The target is the bacterial heat shock protein HspQ: MIFHLGQIVEHVRFGYRGVVYHCDEEFSLTEEWYDEMAKSKPPKNKPWYGVLVHGSNSATYVAQRHLTLSRNKSRIEHPDVVYYFDEFDGFEYRPRQLN

The starting binder is a nanobody, numbered sequentially along its chain: QVQLVESGGGLVQAGGSLTLSCVASGRTSSIFAMGWFRQAPGKEREFVAAIDVVFGITNYADSVKGRFTISRDDAKNTVYLQMNSLKPEETAVYYCAANVRFTTVRFPENYDYWGQGTQVTVSS

The predicted pose of the binder on its target:
């Protein structure tokens, strides 16, 4: 895995920014989702990430090869950030310790 | 093409318990999460609880954490909300919702299908 929880990333094709809030070492959704949503057929045996999308109240599930670290380190405007993270240090978020 | 039907609502005294049920039918294999929302008269619909059917992760509103429990029976395509220690301010119509795309679970606009609602009334 090259990304971790709290990193600010950008989608290489669509250009949106977001914060990583979920990490899988391999593709973990259903075959039906993959066939419908992952048209470019990214490798399933590489990491996939859940991303809170900046400027929205939604999330995406994205293959590692479609993400890069964002050069823009501004805060992510997403209402769920407070449920997953408790600090922002100017370049990334700290995961909230949840019980 | 998912249909949701709630049941289990009713009248209960403060401090009491109720269990709500939501049965999903149709293309249920496409569901990523199911959740419960509630709406009191004159208020916006608010998040109560959700369960991620892919990873089994549960989420609760802070106001209900420790008192409410969401669970799922995969064989019956049914989600349950066990509500304990009910308070009068929890009087509302409770709605079941399901989404068919990967997204976060706390916002109503992230859900694609909704039930008709079941009334819960908590008397003091």
């Amino acid at each position: 895995m090259i990304f971790h929880l709290g990193q600010i990333v950008e989608h290489v094709r669509f250009g949106y920014r977001g914060v990583v809030y979920h990490c899988d070492e391999e593709f973990s959704l259903t075959e039906e989702w993959y066939d419908e949503m992952a048209k470019s057929k990214p490798p399933k045996n590489k990491p996939w990430y859940g991303v809170l999308v900046h400027g929205s109240n939604s999330a995406t599930y994205v293959a590692q090869r479609h993400l890069t670290l964002s050069r823009n380190k501004s805060r992510i405007e997403h209402p769920d950030v407070v449920y997953y993270f408790d600090e922002f240090d100017g370049f990334e978020y700290r995961p909230r310790q949840l019980n | 093409q998912v249909q949701l039907v709630e049941s289990g609502g009713g009248l209960v005294q403060a401090g009491g318990s109720l269990t709500l049920s939501c049965v999903a039918s149709g293309r249920t294999s496409s569901i990523f999460a199911m959740g419960w929302f509630r709406q009191a008269p004159g208020k916006e619909r608010e998040f109560v609880a959700a369960i991620d059917v892919v990873f089994g992760i549960t989420n609760y509103a802070d106001s209900v954490k420790g008192r409410f429990t969401i669970s799922r029976d995969d064989a019956k395509n049914t989600v349950y909300l066990q509500m304990n220690s009910l308070k009068p301010e929890e009087t509302a119509v409770y709605y079941c919702a399901a989404n068919v795309r990967f997204t976060t679970v706390r916002f109503p606009e992230n859900y694609d299908y909704w039930g008709q609602g079941t009334q819960v009334t908590v008397s003091s």

Every structure and binding effect here is inferred by computation, and none has been observed in an experiment.

## Variant 1: F102V

We begin in the binder's CDR3, where scoring F102V suggests far poorer binding. The phenylalanine lies against the target's Y21, L29, G50, A59, T60 and Y61. With valine, the model cannot place the binder reliably, probably because so short a side chain leaves much of that surface uncovered. We keep the starting design.

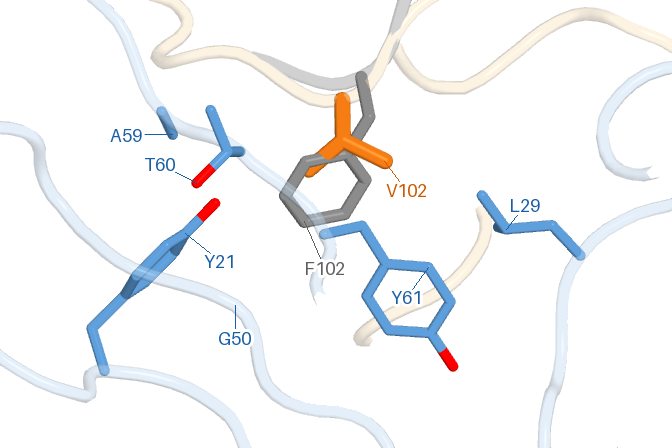
F102V beside target Y21, L29, A59 and Y61, with the old side chain gray, the new one orange and target residues blue. Only one of the repeated predictions is pictured each time, with dashes for its possible hydrogen bonds; some don't hold up in repeat predictions, and the text doesn't count them.

## Variant 2: F55H

The F55H variant, changed in CDR2, is a stronger predicted binder than the running best. Phenylalanine touches the target's H22 and L29. Histidine gives up L29, stays against H22 and adds a hydrogen bond to target D24. A polar ring plausibly suits that acidic neighbor, and we carry H55 forward.

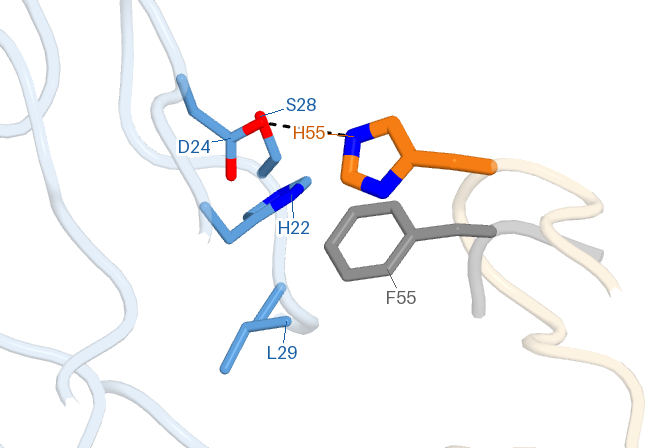
F55H with target H22, D24, S28 and L29.

## Variant 3: T104S

Next is T104S in CDR3, and the computed verdict is a large loss. Threonine rests against the target's D80 and hydrogen-bonds to it. Serine keeps the hydroxyl, yet no dependable complex emerges. The missing methyl may supply packing or hold the hydroxyl in position.

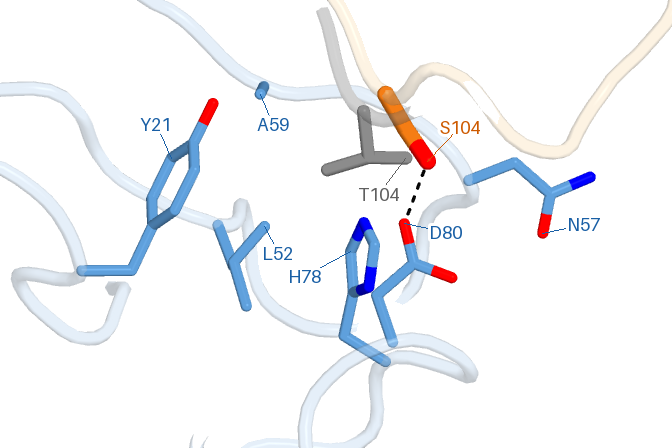
T104S amid target Y21, L52, N57, H78 and D80.

## Variant 4: T104V

Predicted binding by the T104V variant falls far behind the running best. Valine keeps threonine's branched shape but cannot hydrogen-bond to target D80 through its side chain, and the binder's placement becomes uncertain. Taken with serine, this suggests the position needs both methyl and hydroxyl, so T104 stays.

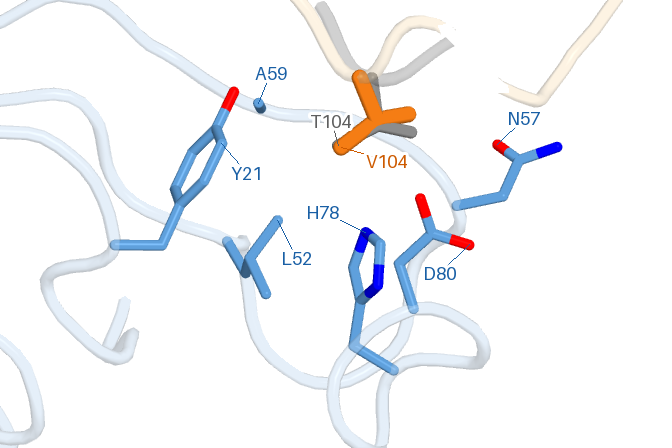
T104V amid target Y21, L52, N57, H78 and D80.

## Variant 5: V54R and N110R

Scoring V54R in CDR2 together with N110R in CDR3 suggests much poorer binding. V54 only grazes the target's S28 and L29, while N110 hydrogen-bonds to the backbone of target N57. With long, charged arginines at both sites, there is no trustworthy model of the complex. We drop the pair without knowing which is responsible.

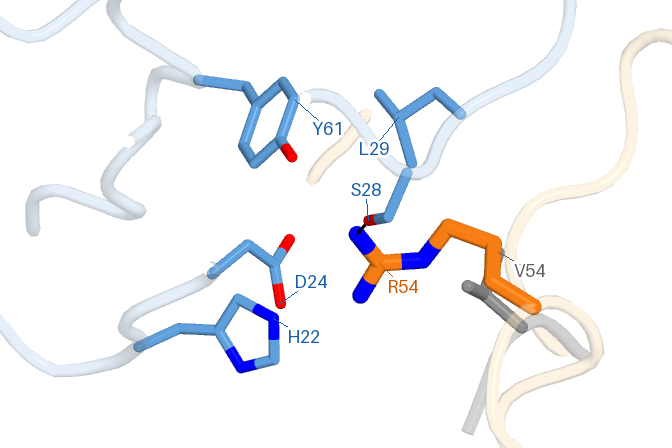
V54R near target H22, D24, S28, L29 and Y61.

## Variant 6: T104S and F107S

Set against the running best, the variant with T104S and F107S, both in CDR3, is predicted to be a far weaker binder. It trims the threonine beside target D80 and removes a ring lying on target N57 and P79, leaving the binding arrangement unresolved. T104S alone already does that, so we learn little about serine at 107.

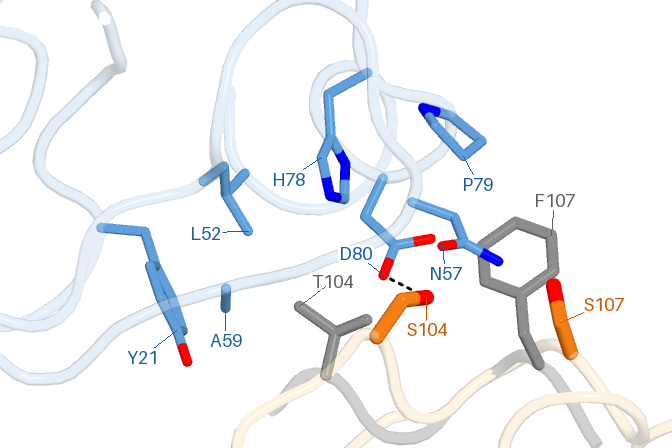
T104S and F107S with target N57, H78, P79 and D80.

## Variant 7: F107R

Now take F107R, where the computed verdict is a loss. Arginine keeps contact with target P79 and forms a salt bridge with D80, but leaves N57. The binder's T103 and N110 also lose their hydrogen bonds to the target backbone at A59 and N57. The charge pair apparently cannot repay a less well seated loop, and we set it aside.

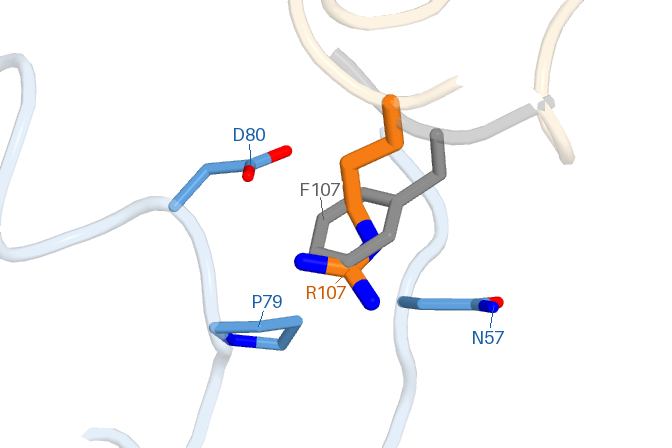
F107R with target N57, P79 and D80.

## Variant 8: F107Y

Predicted binding by the F107Y variant far surpasses that of the running best. Tyrosine preserves the ring's contacts with target N57 and P79, and also reaches D80, hydrogen-bonding to it. The binder's T104 loses its own bond to D80 but settles against target S58. The likely advantage is adding a polar partner for D80 while keeping the ring. Y107 joins H55 in the running best.

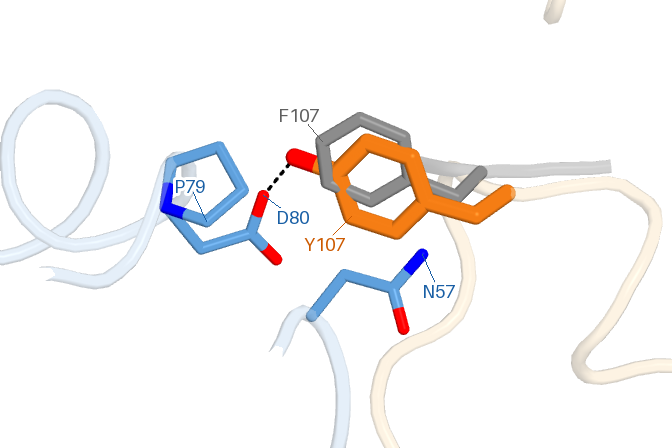
F107Y with target N57, P79 and D80.

## Variant 9: V54N

Back in CDR2, scoring V54N suggests poorer binding. In the running best, V54 now sits against the target's L29, whereas asparagine merely brushes S28 and L29. A polar amide is probably a worse companion for leucine, so we keep valine.

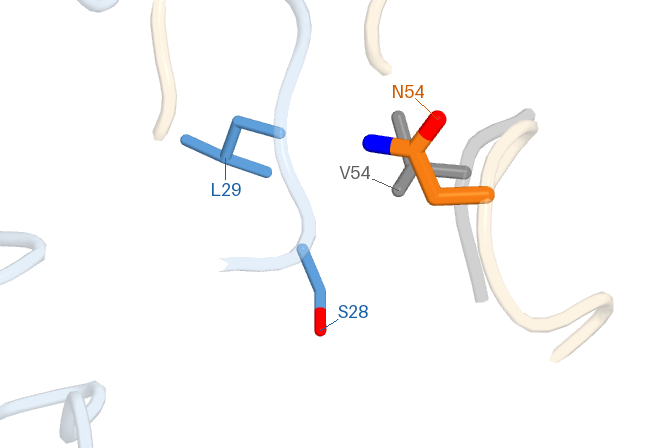
V54N with target S28 and L29.

## Variant 10: F102T and Y107W

The variant combining F102T and Y107W in CDR3 is expected to bind far more weakly than the running best. Threonine removes the ring that spans target Y21, L29 and Y61, while tryptophan adds bulk and removes the hydroxyl beside target D80. The model finds no convincing fit. Shrinking 102 could be enough, but we cannot separate the effects, and neither mutation is kept.

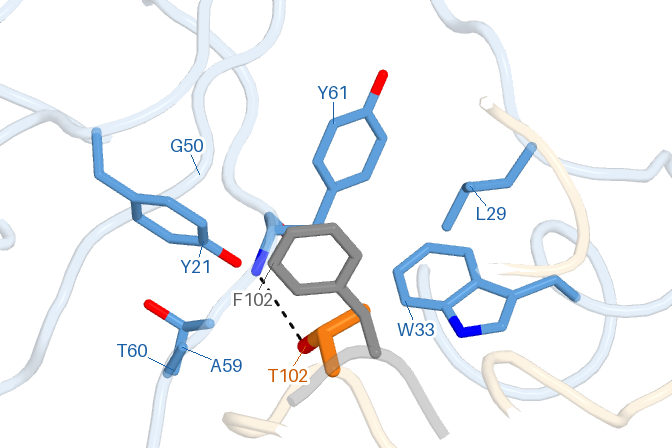
F102T with target Y21, L29, W33, A59 and Y61.

## Variant 11: F102V

Here is F102V again, now alongside H55 and Y107, and the computed verdict is a large loss. This time we can inspect the contacts. Valine touches target L29, W33 and Y61, but loses Y21, G50, A59 and T60. Being hydrophobic seems insufficient without the ring's reach, and F102 stays.

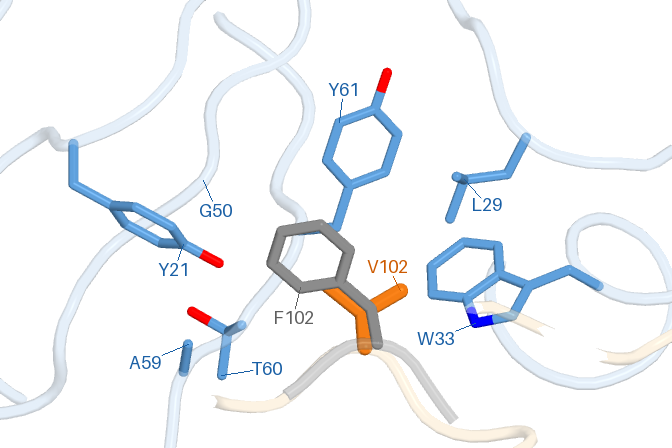
F102V with target Y21, L29, W33, G50, A59, T60 and Y61.

## Variant 12: V53L and H55L

With V53L and H55L together in CDR2, predicted binding surpasses that of the running best. Position 53 has no persistent target contact before or after. At 55, leucine surrenders histidine's hydrogen bonds to target H22 and D24, but nestles against Y21 as well as H22. That packing may outweigh the bonds, although L53 could also help indirectly. We carry both forward, with Y107.

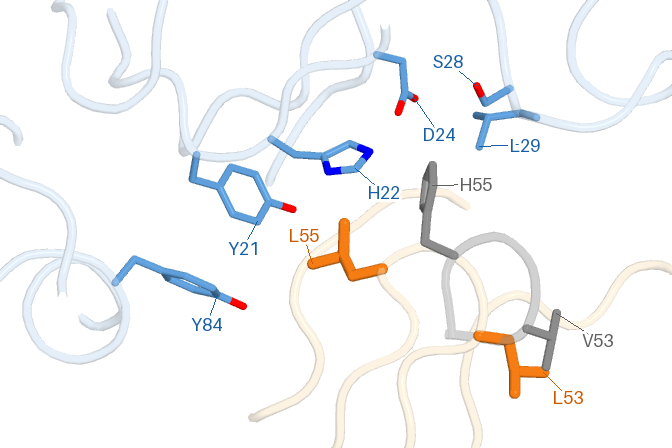
H55L and V53L with target Y21, H22, D24, L29 and Y84.

## Variant 13: F32W

Moving to CDR1, scoring F32W suggests far poorer binding. Phenylalanine fits against target L29 and W33, while tryptophan loses W33 and only skims L29. The binder's S29 gains a hydrogen bond to target E32, but its L55 loses target Y21. The larger ring seems to nudge the binder out of place, so we leave it behind.

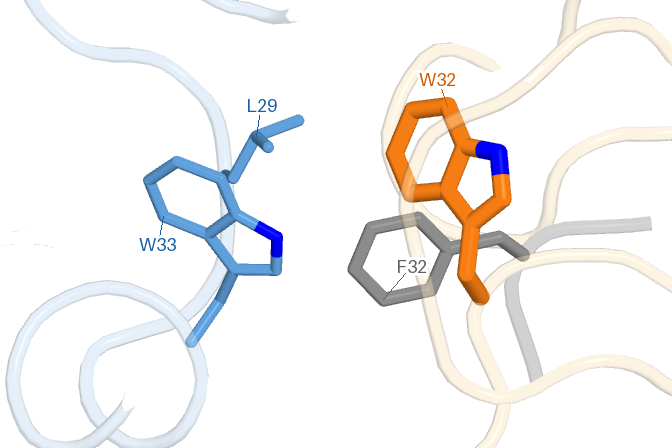
F32W with target L29 and W33.

## Variant 14: R106W

The R106W variant, in CDR3, is modelled as a far weaker binder than the running best. Arginine lies along the target's Y83, and with tryptophan the complex cannot be modelled with confidence. Arginine's flexibility, or its charge near target D80, may matter, but the contacts do not settle it. We retain R106.

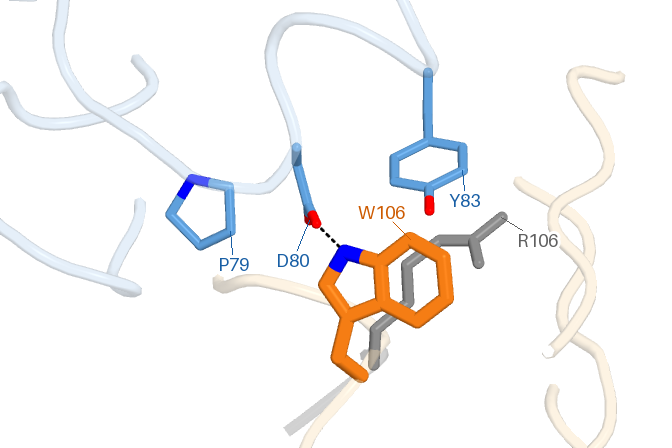
R106W with target P79, D80 and Y83.

## Variant 15: F32W and I57L

For F32W paired with I57L in CDR2, the computed verdict is a large loss. Tryptophan holds target L29 but misses W33. Binder position 57 just trades a glancing touch on target Y84 for one on H22. Again the binder's S29 bonds to target E32 and its L55 loses target Y21. This echoes F32W alone, making tryptophan the likely cause, and we keep neither.

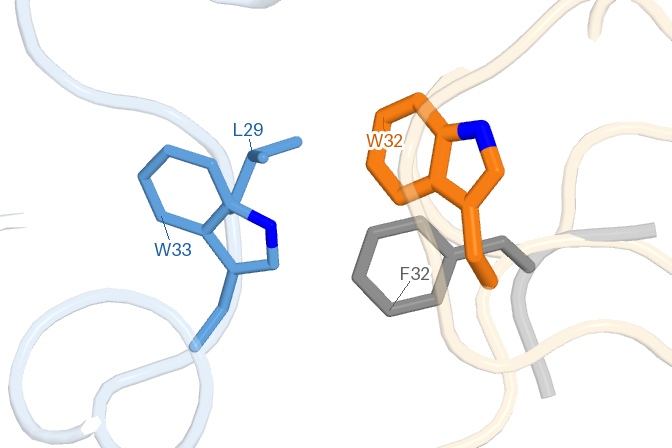
F32W with target L29 and W33.

## Variant 16: T103S

Predicted binding by the T103S variant, in CDR3, trails the running best by a wide margin. The hydrogen bond to the backbone of target A59 survives, but the binder's neighboring T104 loses contact with target S58. So modest a change hardly explains the size of the drop. Perhaps threonine's branch helps shape the loop; either way, it stays.

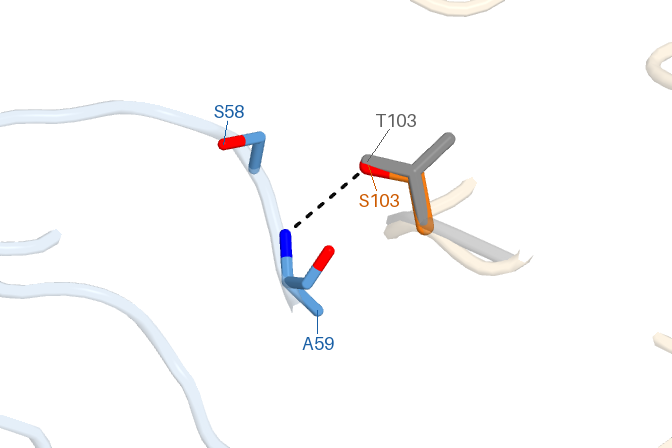
T103S with target S58 and A59.

## Variant 17: F102D and N110F

Scoring F102D with N110F, both in CDR3, suggests much poorer binding. Aspartate puts a charge where the ring covered a largely hydrophobic target surface, and phenylalanine replaces the asparagine bonded to target N57's backbone. No reliable arrangement emerges. Either mutation could be at fault, and both are dropped.

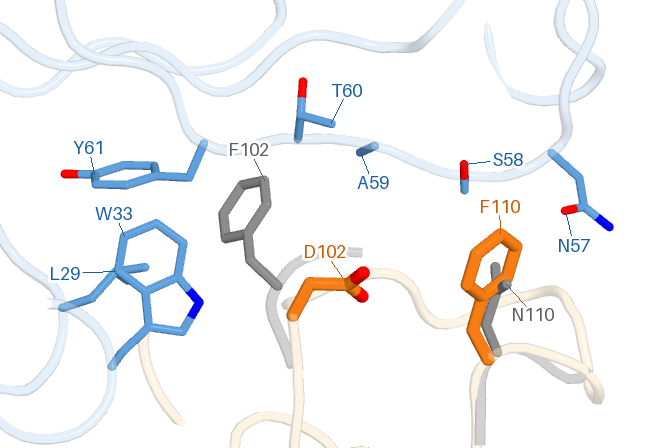
F102D and N110F, laid onto the earlier design's pose, with target L29, W33, N57, A59 and Y61.

## Variant 18: F102Y

Set against the running best, the F102Y variant is a weaker predicted binder. Tyrosine keeps all of phenylalanine's contacts and adds a hydrogen bond to target Y21, but the binder's L55 loses its contact with that same residue. The hydroxyl may cost more in neighboring packing than it earns, so F102 remains.

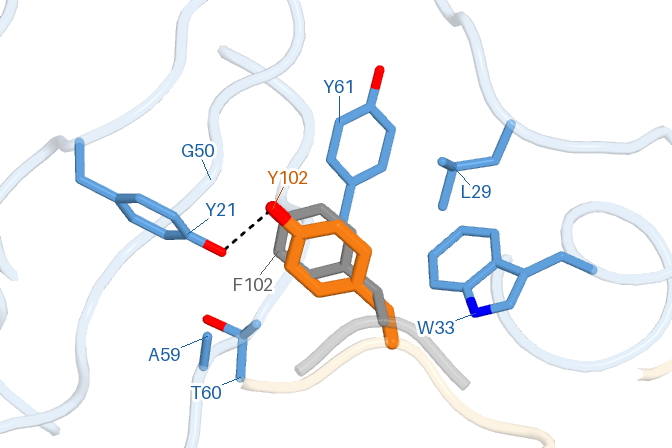
F102Y with target Y21, L29, W33, G50, A59, T60 and Y61.

## What HspQ wants from a binder

The best design overall carries V53L, F55L and F107Y, and is predicted to bind far better than the start, with a confidently modelled interface: QVQLVESGGGLVQAGGSLTLSCVASGRTSSIFAMGWFRQAPGKEREFVAAIDLVLGITNYADSVKGRFTISRDDAKNTVYLQMNSLKPEETAVYYCAANVRFTTVRYPENYDYWGQGTQVTVSS

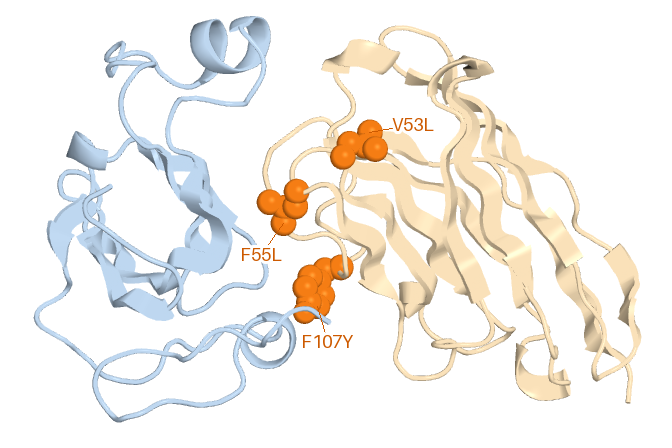
The final complex, with the target pale blue, the binder pale orange and side chains that differ from the start as orange spheres.

The predictions favor an interface carried mainly by CDR3. Binder position 102 wants phenylalanine, spread across the target surface around Y21, L29 and Y61. Position 107 wants tyrosine, with its ring on target N57 and P79 and a hydrogen bond to D80. Between them, keep threonines at 103 and 104, which bond to the target backbone at A59 and N57, and arginine at 106 against target Y83. The binder's N110 also bonds to the N57 backbone, though it is never changed alone.

Around that loop, the predictions favor hydrophobic side chains of the right size: binder F32 against target L29 and W33, V54 against L29, and L55, introduced with L53, against Y21 and H22. The final model also shows binder R27 in a salt bridge with target E32 and binder E109 bonded to target N57, both untested by mutation.

The predictions argue against shrinking 102, putting tryptophan at 32 or 106, placing asparagine at 54, or swapping either threonine for serine, or T104 for valine. And be wary of a new salt bridge or hydrogen bond that displaces existing contacts, as with arginine at 107 or tyrosine at 102.